Designing a minibinder for a BIG2 domain-containing protein

The surface this binder covers is a face of beta strands, where aromatic side chains lie among charged ones, together with a hydrophobic helix near the target's N-terminus. The target is a BIG2 domain-containing protein from Candidatus Marinimicrobia, and the binder is a three-helix minibinder of 64 residues. Every structure and every effect on binding described here comes from computation rather than experiment.

Target sequence: MKRLHSYILLCLFSFFAACDDKVEVSSLSRIQLVSAESILRPNQTTFFYARGYDKDGNRLDKIDVEWSSSDPNIADISSSGEVIAMIEGATEISASSNGISASKEIAVSNTRRKILSEMFTSST

Starting binder sequence: SSIAEIMIVIVYQIIIYIKKNNINDPELKKKLESEIYDLIYYFDEKDDDDKIKILLRMLRMLRQ

A model of the two together, with the target as the first chain:
């Protein structure tokens, strides 16, 4: 067990040494939001990731954004991009940096199965 | 890409191991978080949102 722990730590050090990425923020033109889930139950959490692009459509490395929720009573977001769902409803999660912003709607619902049932009964 | 996919599995197994054994090592958790973000940036460059979502779920597991 201790040998496995030490071996795993060595693998992580080797990977870190090969990854020397820079932070680029001055050319940011557009933000796109990625989330693991878009529908949560009360007290469930999820993480958001902000993807940045320059004006030519090139993907930027790591960007720093300010996170916010349009209705923190429904779901709030931390400075690290962690969302916690509170009560049923919908809210917009927004990220902004250098005057550039993007938003994505999330829903809080007591049941995800209701949405599937509506899909099965709709034929138009 | 196979090295990065192997790293996902390794980091996942480390997270499972530390949770199962109640290991409270803040330095290790910081290194795991940093590795998860490095992998997110890697798969972001490859336009692989499925891998990004997996890694975001692993980040939640690490913080729980």
């Amino acid at each position: 067990m201790k040998r496995l722990h030490s071996y795993i730590l060595l693998c992580l050090f080797s990977f870190f040494a090969a990854c020397d990425d820079k932070v680029e923020v001055s050319s940011l033109s557009r933000i796109q939001l990625v989330s693991a889930e878009s529908i949560l139950r009360p007290n469930q959490t999820t993480f958001f990731y902000a993807r940045g692009y320059d004006k030519d459509g090139n993907r930027l490395d790591k960007i720093d954004v300010e996170w916010s929720s349009s209705d923190p009573n429904i779901a709030d977001i931390s400075s690290s991009g962690e969302v916690i769902a509170m009560i049923e409803g919908a809210t917009e999660i927004s990220a902004s940096s250098n005057g550039i912003s993007a938003s994505k709607e999330i829903a809080v619902s007591n049941t995800r199965r209701k949405i599937l049932s509506e899909m099965f009964t709709s034929s138009t | 890409s196979s090295i990065a996919e192997i790293m996902i599995v390794i980091v996942y197994q480390i997270i499972i191991y530390i949770k199962k054994n109640n290991i409270n090592d803040p330095e290790l958790k910081k290194k795991l978080e940093s590795e998860i973000y490095d992998l997110i940036y890697y798969f972001d460059e490859k336009d692989d949102d499925d891998k990004i979502k997996i890694l975001l779920r692993m980040l939640r597991m690490l913080r729980q």

Each design makes replacements in the current lead, the best binder so far, and is compared with it. The starting binder is the first lead.

Problem 1. Can L32I with D44I, both in helix 2, be regarded as beneficial for engagement of the target?

Solution. No, the pair is predicted to be highly detrimental. Binder D44 forms salt bridges with target R51 and R59 and a hydrogen bond to target Y49, none of which an isoleucine side chain can supply. Binder L32 only grazes target L12. Losing the aspartate is the likelier cause, though the variant cannot be placed reliably on the target. Neither replacement is kept.

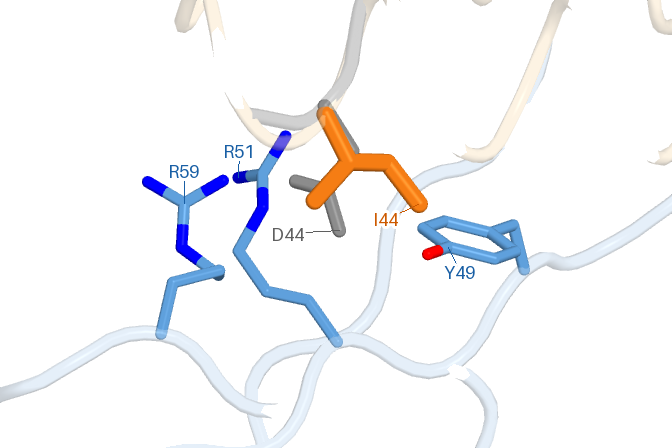
D44I overlaid on the lead's pose, with the old side chain gray, the new one orange, and target Y49, R51 and R59 blue. Each close-up shows one of several predicted models, with close polar atoms joined by dashes; some don't hold up in repeat predictions, and the text doesn't count them.

Problem 2. Does L28K in helix 2, with L56A in helix 3, do anything to binding at all?

Solution. Yes, it greatly weakens predicted binding. Binder L56 rests against target S35, F47 and Y49, while L28 merely brushes target H5 and L9. No dependable complex emerges, but alanine would plausibly leave a hollow beside the aromatic rings. The current lead stands.

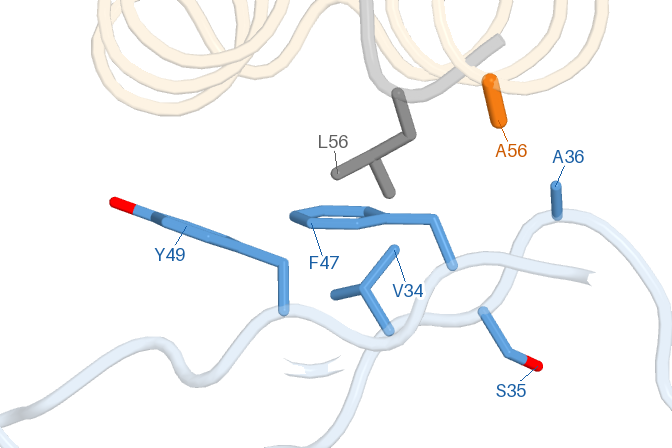
L56A among target V34, S35, A36, F47 and Y49.

Problem 3. How does I14V in helix 1, with L56I, change affinity for the target?

Solution. It probably lowers it, and the predicted loss is large. Valine shortens a side chain that lies against target I8, and isoleucine moves the branch point of one that meets target F47 and Y49. Shape may matter as well as hydrophobicity, but the new contacts are uncertain and neither replacement is isolated. Both are dropped.

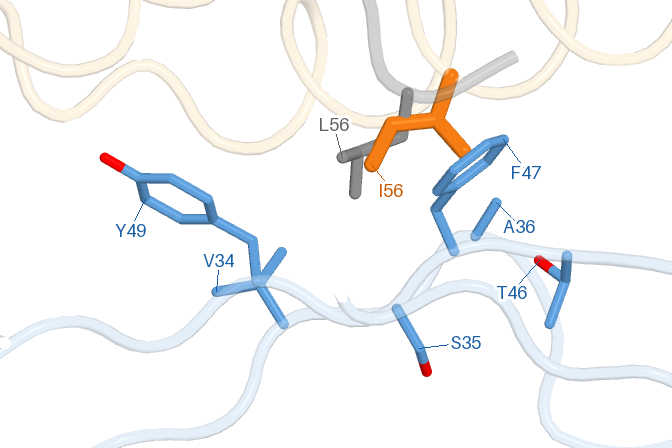
L56I beside target S35, F47 and Y49.

Problem 4. So if I introduce L28V and D44E, does binding go down?

Solution. Yes, predicted binding drops sharply. Binder L28 has only slight contact to lose. Glutamate keeps the charge of D44 but is a carbon longer, which may misalign it with target Y49, R51 and R59. That remains an inference, since the bound arrangement is unresolved. The current lead is unchanged.

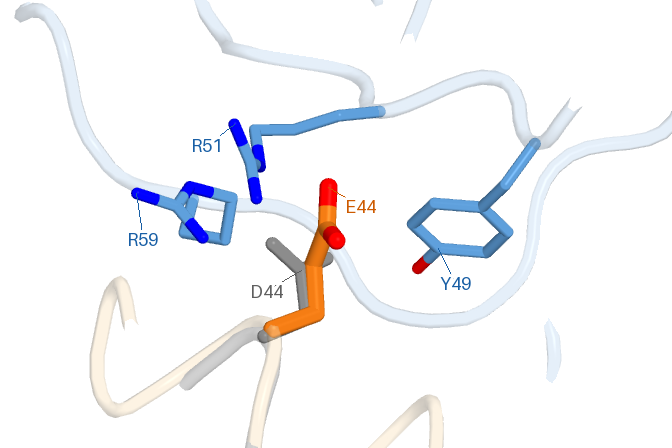
D44E overlaid on the lead's pose, near target Y49, R51 and R59.

Problem 5. Can Y41F in helix 2, with L59A in helix 3, be regarded as beneficial for engagement?

Solution. No, it is predicted to be inconsequential. Binder Y41 lies against target Y49 and K62, whereas phenylalanine meets target D61 and K62. Alanine at binder position 59 still touches target F47, as leucine does. Binder E45 also comes close to the like charge of target D61. Packing is largely preserved or exchanged, and the current lead stays.

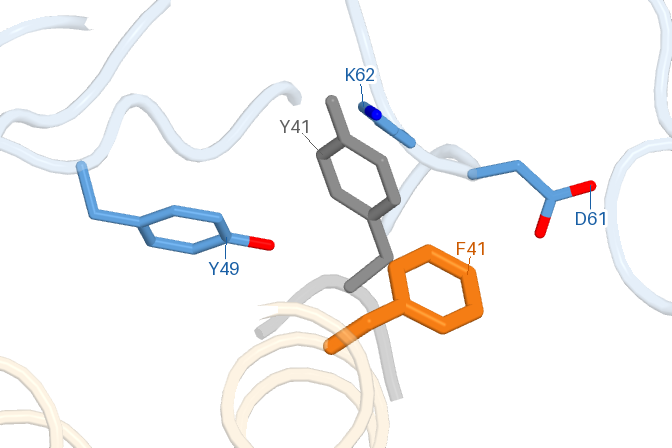
Y41F with target Y49, D61 and K62.

Problem 6. Do D38G and I40F, both in helix 2, do anything to binding at all?

Solution. Yes, they are computed to weaken it severely. Binder D38 has no lasting contact with the target, but glycine tends to destabilize helices. Binder I40 sits against target Y49, where phenylalanine may be too bulky. Either could explain why the variant finds no convincing fit, and it is set aside.

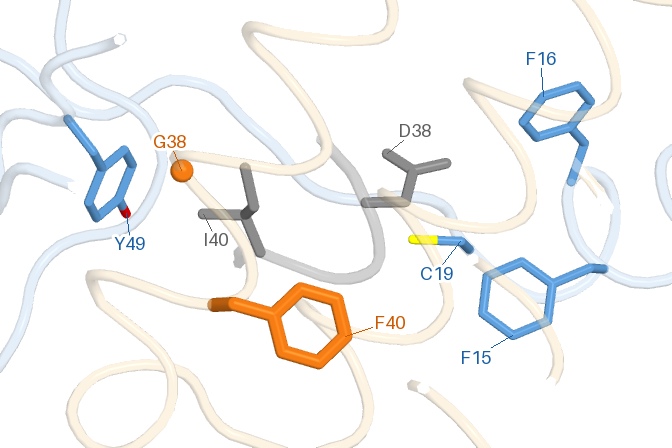
I40F and D38G overlaid on the lead's pose, with target F15, F16, C19 and Y49.

Problem 7. How does L28T, with R57F in helix 3, change affinity for the target?

Solution. It probably lowers it, according to the prediction. Binder R57 forms a salt bridge with target E37 and a hydrogen bond to the backbone of target A36. Phenylalanine can do neither, which may matter more than altering the glancing contact of binder L28. The variant's placement is unclear, and it is not kept.

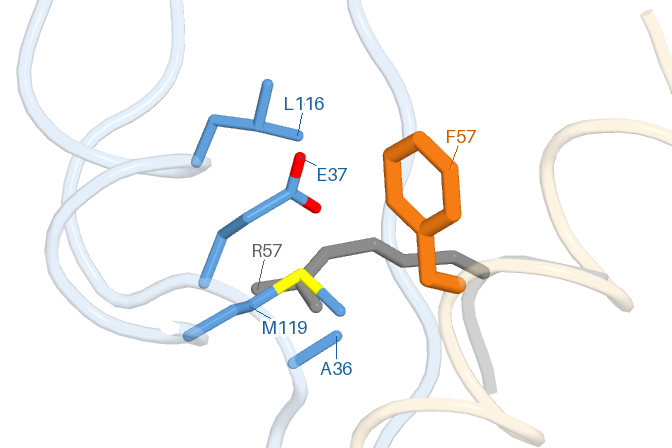
R57F with target A36, E37, L116 and M119.

Problem 8. So if I introduce D44W and L56V, does binding go down?

Solution. Yes, it is expected to drop steeply. Tryptophan puts a large neutral ring where aspartate pairs with target R51 and R59, and valine has less reach than leucine toward target F47 and Y49. Both could hurt, and there is no trustworthy complex to tell them apart. The current lead remains.

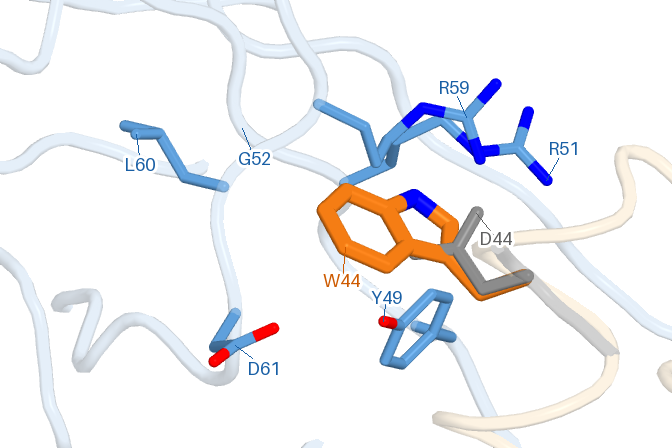
D44W overlaid on the lead's pose, near target Y49, R51, R59 and D61.

Problem 9. Can S34K in helix 2, with R63K in helix 3, be regarded as beneficial for engagement?

Solution. Yes, it is predicted to be beneficial. Binder position 34 makes no persistent target contact before or after. Lysine at binder position 63 keeps the arginine's contact with target F47 but gives up its salt bridge to target E82. The contacts do not explain the gain. This design becomes the current lead, carrying both replacements forward.

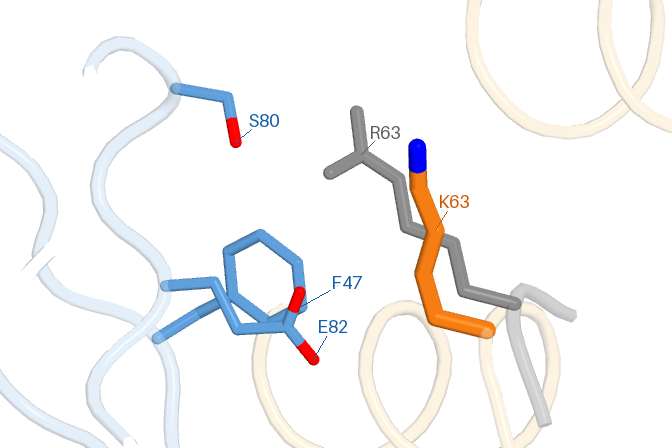
R63K with target F47, S80 and E82.

Problem 10. Do Y41L and K63Y do anything to binding at all?

Solution. Yes, they weaken modelled binding. Leucine at binder position 41 trades target Y49 for D61 while retaining K62, and tyrosine at 63 still meets target F47. Elsewhere, binder Y37 and R57 gain packing against target K62 and A36, respectively, while binder D44 and K53 lose theirs against target Y49 and V34. The losses may outweigh the gains. Neither replacement is adopted.

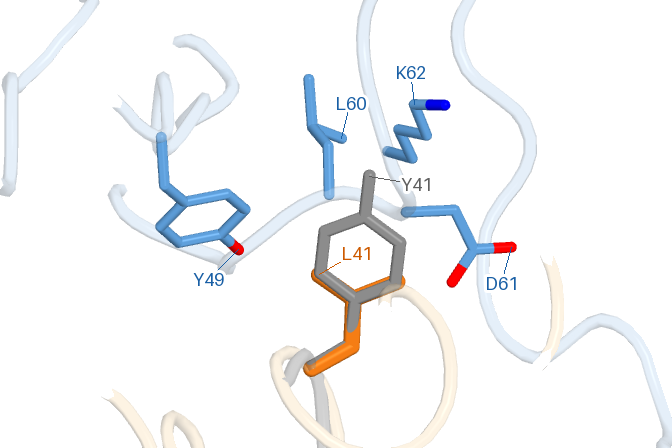
Y41L with the old binder overlaid on the new pose, near target Y49, D61 and K62.

Problem 11. How does D44S, with D47G in the loop after helix 2, change affinity for the target?

Solution. It probably lowers it, judging by the computed result. Serine still lies against target Y49 and R51, hydrogen bonds to R51 and keeps the backbone hydrogen bond with target R59. However, the hydrogen bond to Y49 and the salt bridges of both aspartates vanish, and glycine scarcely reaches R59. New packing of binder I52 against target V34 apparently cannot make up for the lost charges. The current lead holds.

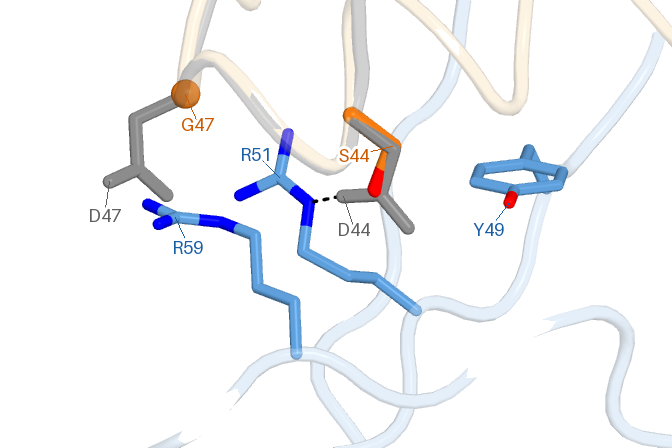
D44S and D47G with the old binder overlaid on the new pose, near target Y49, R51 and R59.

Problem 12. So if I introduce D47M and L56D, does binding go down?

Solution. Yes, predicted binding falls a long way. Methionine cannot keep the salt bridge from binder D47 to target R59. Aspartate brings a charge to where binder L56 nestles among target V34, S35, F47 and Y49, and burying a charge is usually costly. No clear binding mode emerges, and the design is discarded.

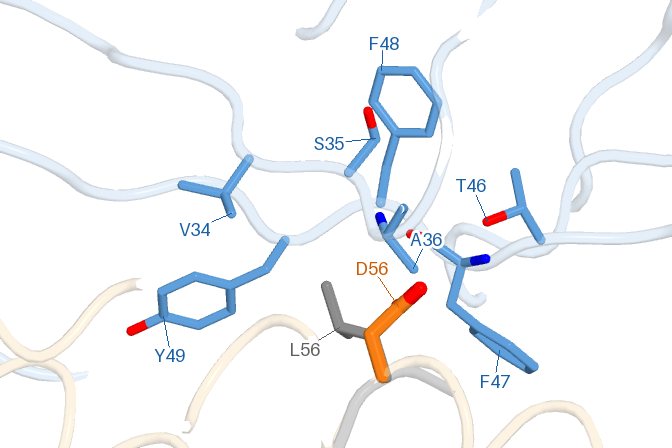
L56D overlaid on the lead's pose, among target V34, S35, F47 and Y49.

Problem 13. Can L59R with R60L, both in helix 3, be regarded as beneficial for engagement?

Solution. No, the swap is predicted to be detrimental. Binder L59 lies against target F47, while R60 pairs with target E37, hydrogen bonds to the backbone of target T45 and touches T45 and F47. The swap puts a charge at a hydrophobic contact and removes those polar links. With the new geometry uncertain, neither replacement can be singled out, and neither is kept.

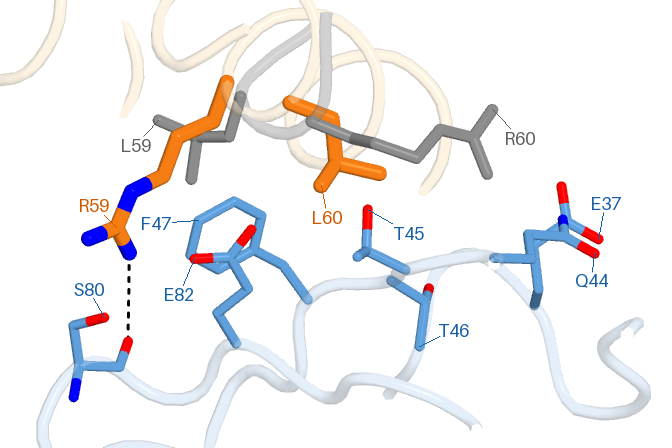
R60L and L59R with target E37, T45, F47 and E82.

Problem 14. Does K53A in helix 3, with L59A, do anything to binding at all?

Solution. Yes, it greatly weakens computed binding. Alanines shorten side chains that cover target V34 and A36 (binder K53) and target F47 (binder L59), and no reliable complex results. Since L59A is tolerated alongside Y41F, suspicion falls on K53A or on the combination. The current lead is retained.

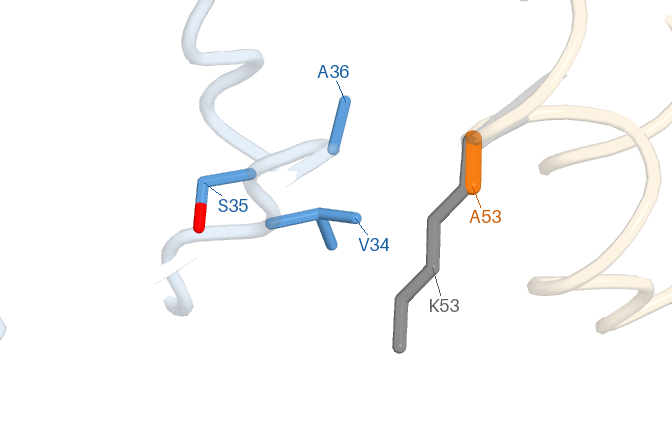
K53A overlaid on the lead's pose, beside target V34, S35 and A36.

Problem 15. How do I52S and R60M, both in helix 3, change affinity for the target?

Solution. They probably lower it, by a large predicted margin. Binder I52 only skims target V34, Y49 and R51, though a small polar serine might loosen the binder's own packing. Methionine cannot reproduce the polar links from binder R60 to target E37 and T45. Without a credible placement the cause stays open, and the design is dropped.

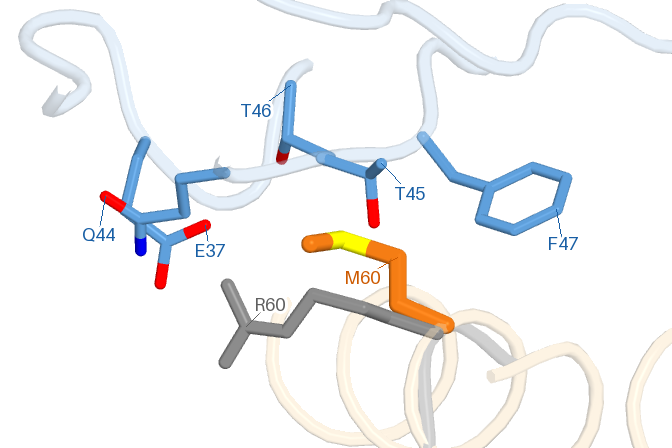
R60M overlaid on the lead's pose, near target E37, T45, T46 and F47.

Problem 16. So if I introduce I40F and Y41K, does binding go down?

Solution. Yes, modelled binding drops heavily. Both original residues lie against target Y49, and binder Y41 also meets target K62, which a lysine might repel. I40F again appears in a design with no well-defined complex, suggesting crowding, although it is not isolated in either. The current lead stays.

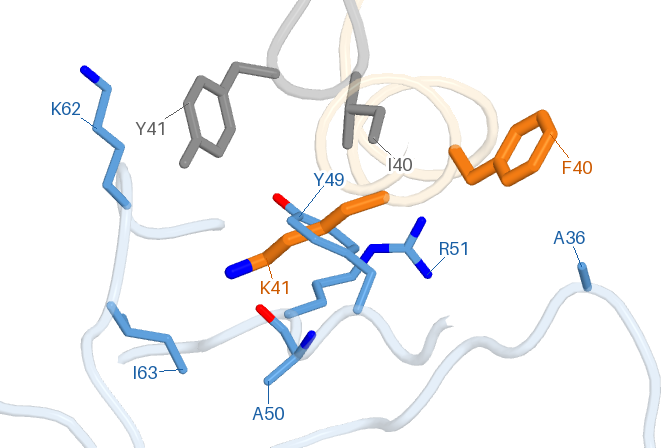
I40F and Y41K overlaid on the lead's pose, with target Y49, R51 and K62.

Problem 17. Can E45K in helix 2, with R60V, be regarded as beneficial for engagement?

Solution. Yes, it is predicted to be highly beneficial. Binder E45 only brushes target R59, whereas lysine forms a salt bridge with target D61. Valine gives up the links from binder R60 to target E37, T45 and F47 and settles against target T46, so the arginine is dispensable here. The new charge pair, the new packing or both may be responsible. This design becomes the current lead.

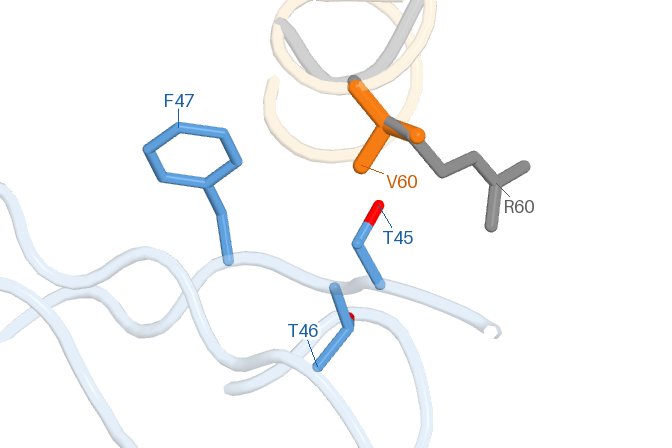
R60V with the old binder overlaid on the new pose, beside target T45, T46 and F47.

Problem 18. Do L32I and K46Q, both in helix 2, do anything to binding at all?

Solution. Yes, they strengthen predicted binding. Binder position 32 moves its faint contact from target L12 to C11, and position 46 has no stable target contact in either form. The binder shifts, and its I14 leaves target I8 while its E35 leaves target L12 and F16. These changes offer no clear reason for the gain, though the result supports suspecting D44I in the first design. Both replacements are kept.

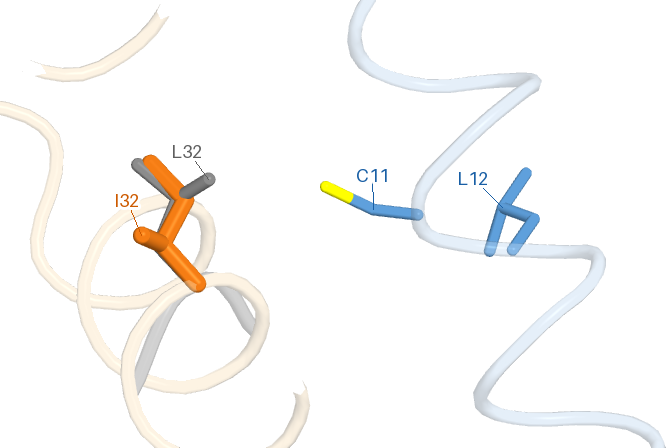
L32I beside target C11 and L12.

This last design is the best overall. It carries L32I, S34K, E45K, K46Q, R60V and R63K, has a confidently modelled interface, and is predicted to bind far better than the starting binder.

Final binder sequence: SSIAEIMIVIVYQIIIYIKKNNINDPELKKKIEKEIYDLIYYFDKQDDDDKIKILLRMLVMLKQ

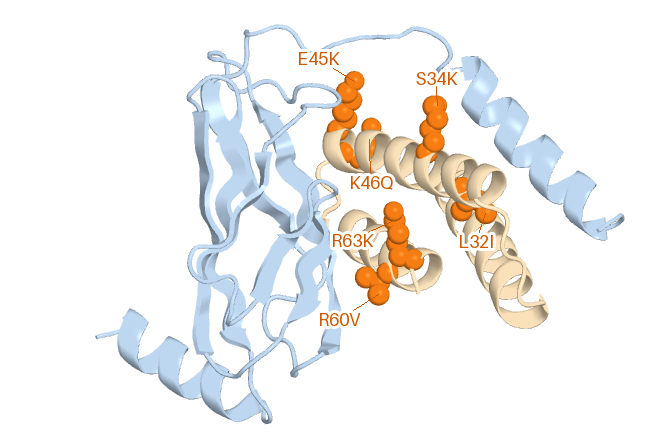
The final complex, with the target pale blue, the binder pale orange, and side chains that differ from the start as orange spheres.

The predictions favor a binder that fits hydrophobic side chains around target F47 and Y49. Leucine at binder position 56 is central, supported by I40, an aromatic residue at 41, and K53 lying across target V34 and A36. Every design that makes position 56 smaller, beta-branched or charged fares far worse, although each carries another replacement too. Binder I14, Y17, I23, L28 and K31 cover the target's N-terminal helix in the final complex, but their individual needs are not established.

The predictions also favor matched charges beside this patch: aspartates at binder positions 44, 47 and 49 facing target R51 and R59, and binder R57 facing target E37. Binder K45, which reaches target D61, is favored together with a compact V60 against target T46. The pairs K34 with K63, and I32 with Q46, are favored in the binder for reasons the contacts leave unclear. As far as paired replacements can show, the things to avoid in the binder are replacing D44 or L56 even conservatively, enlarging I40, trimming K53, and removing the acidic side chains that face the target's arginines.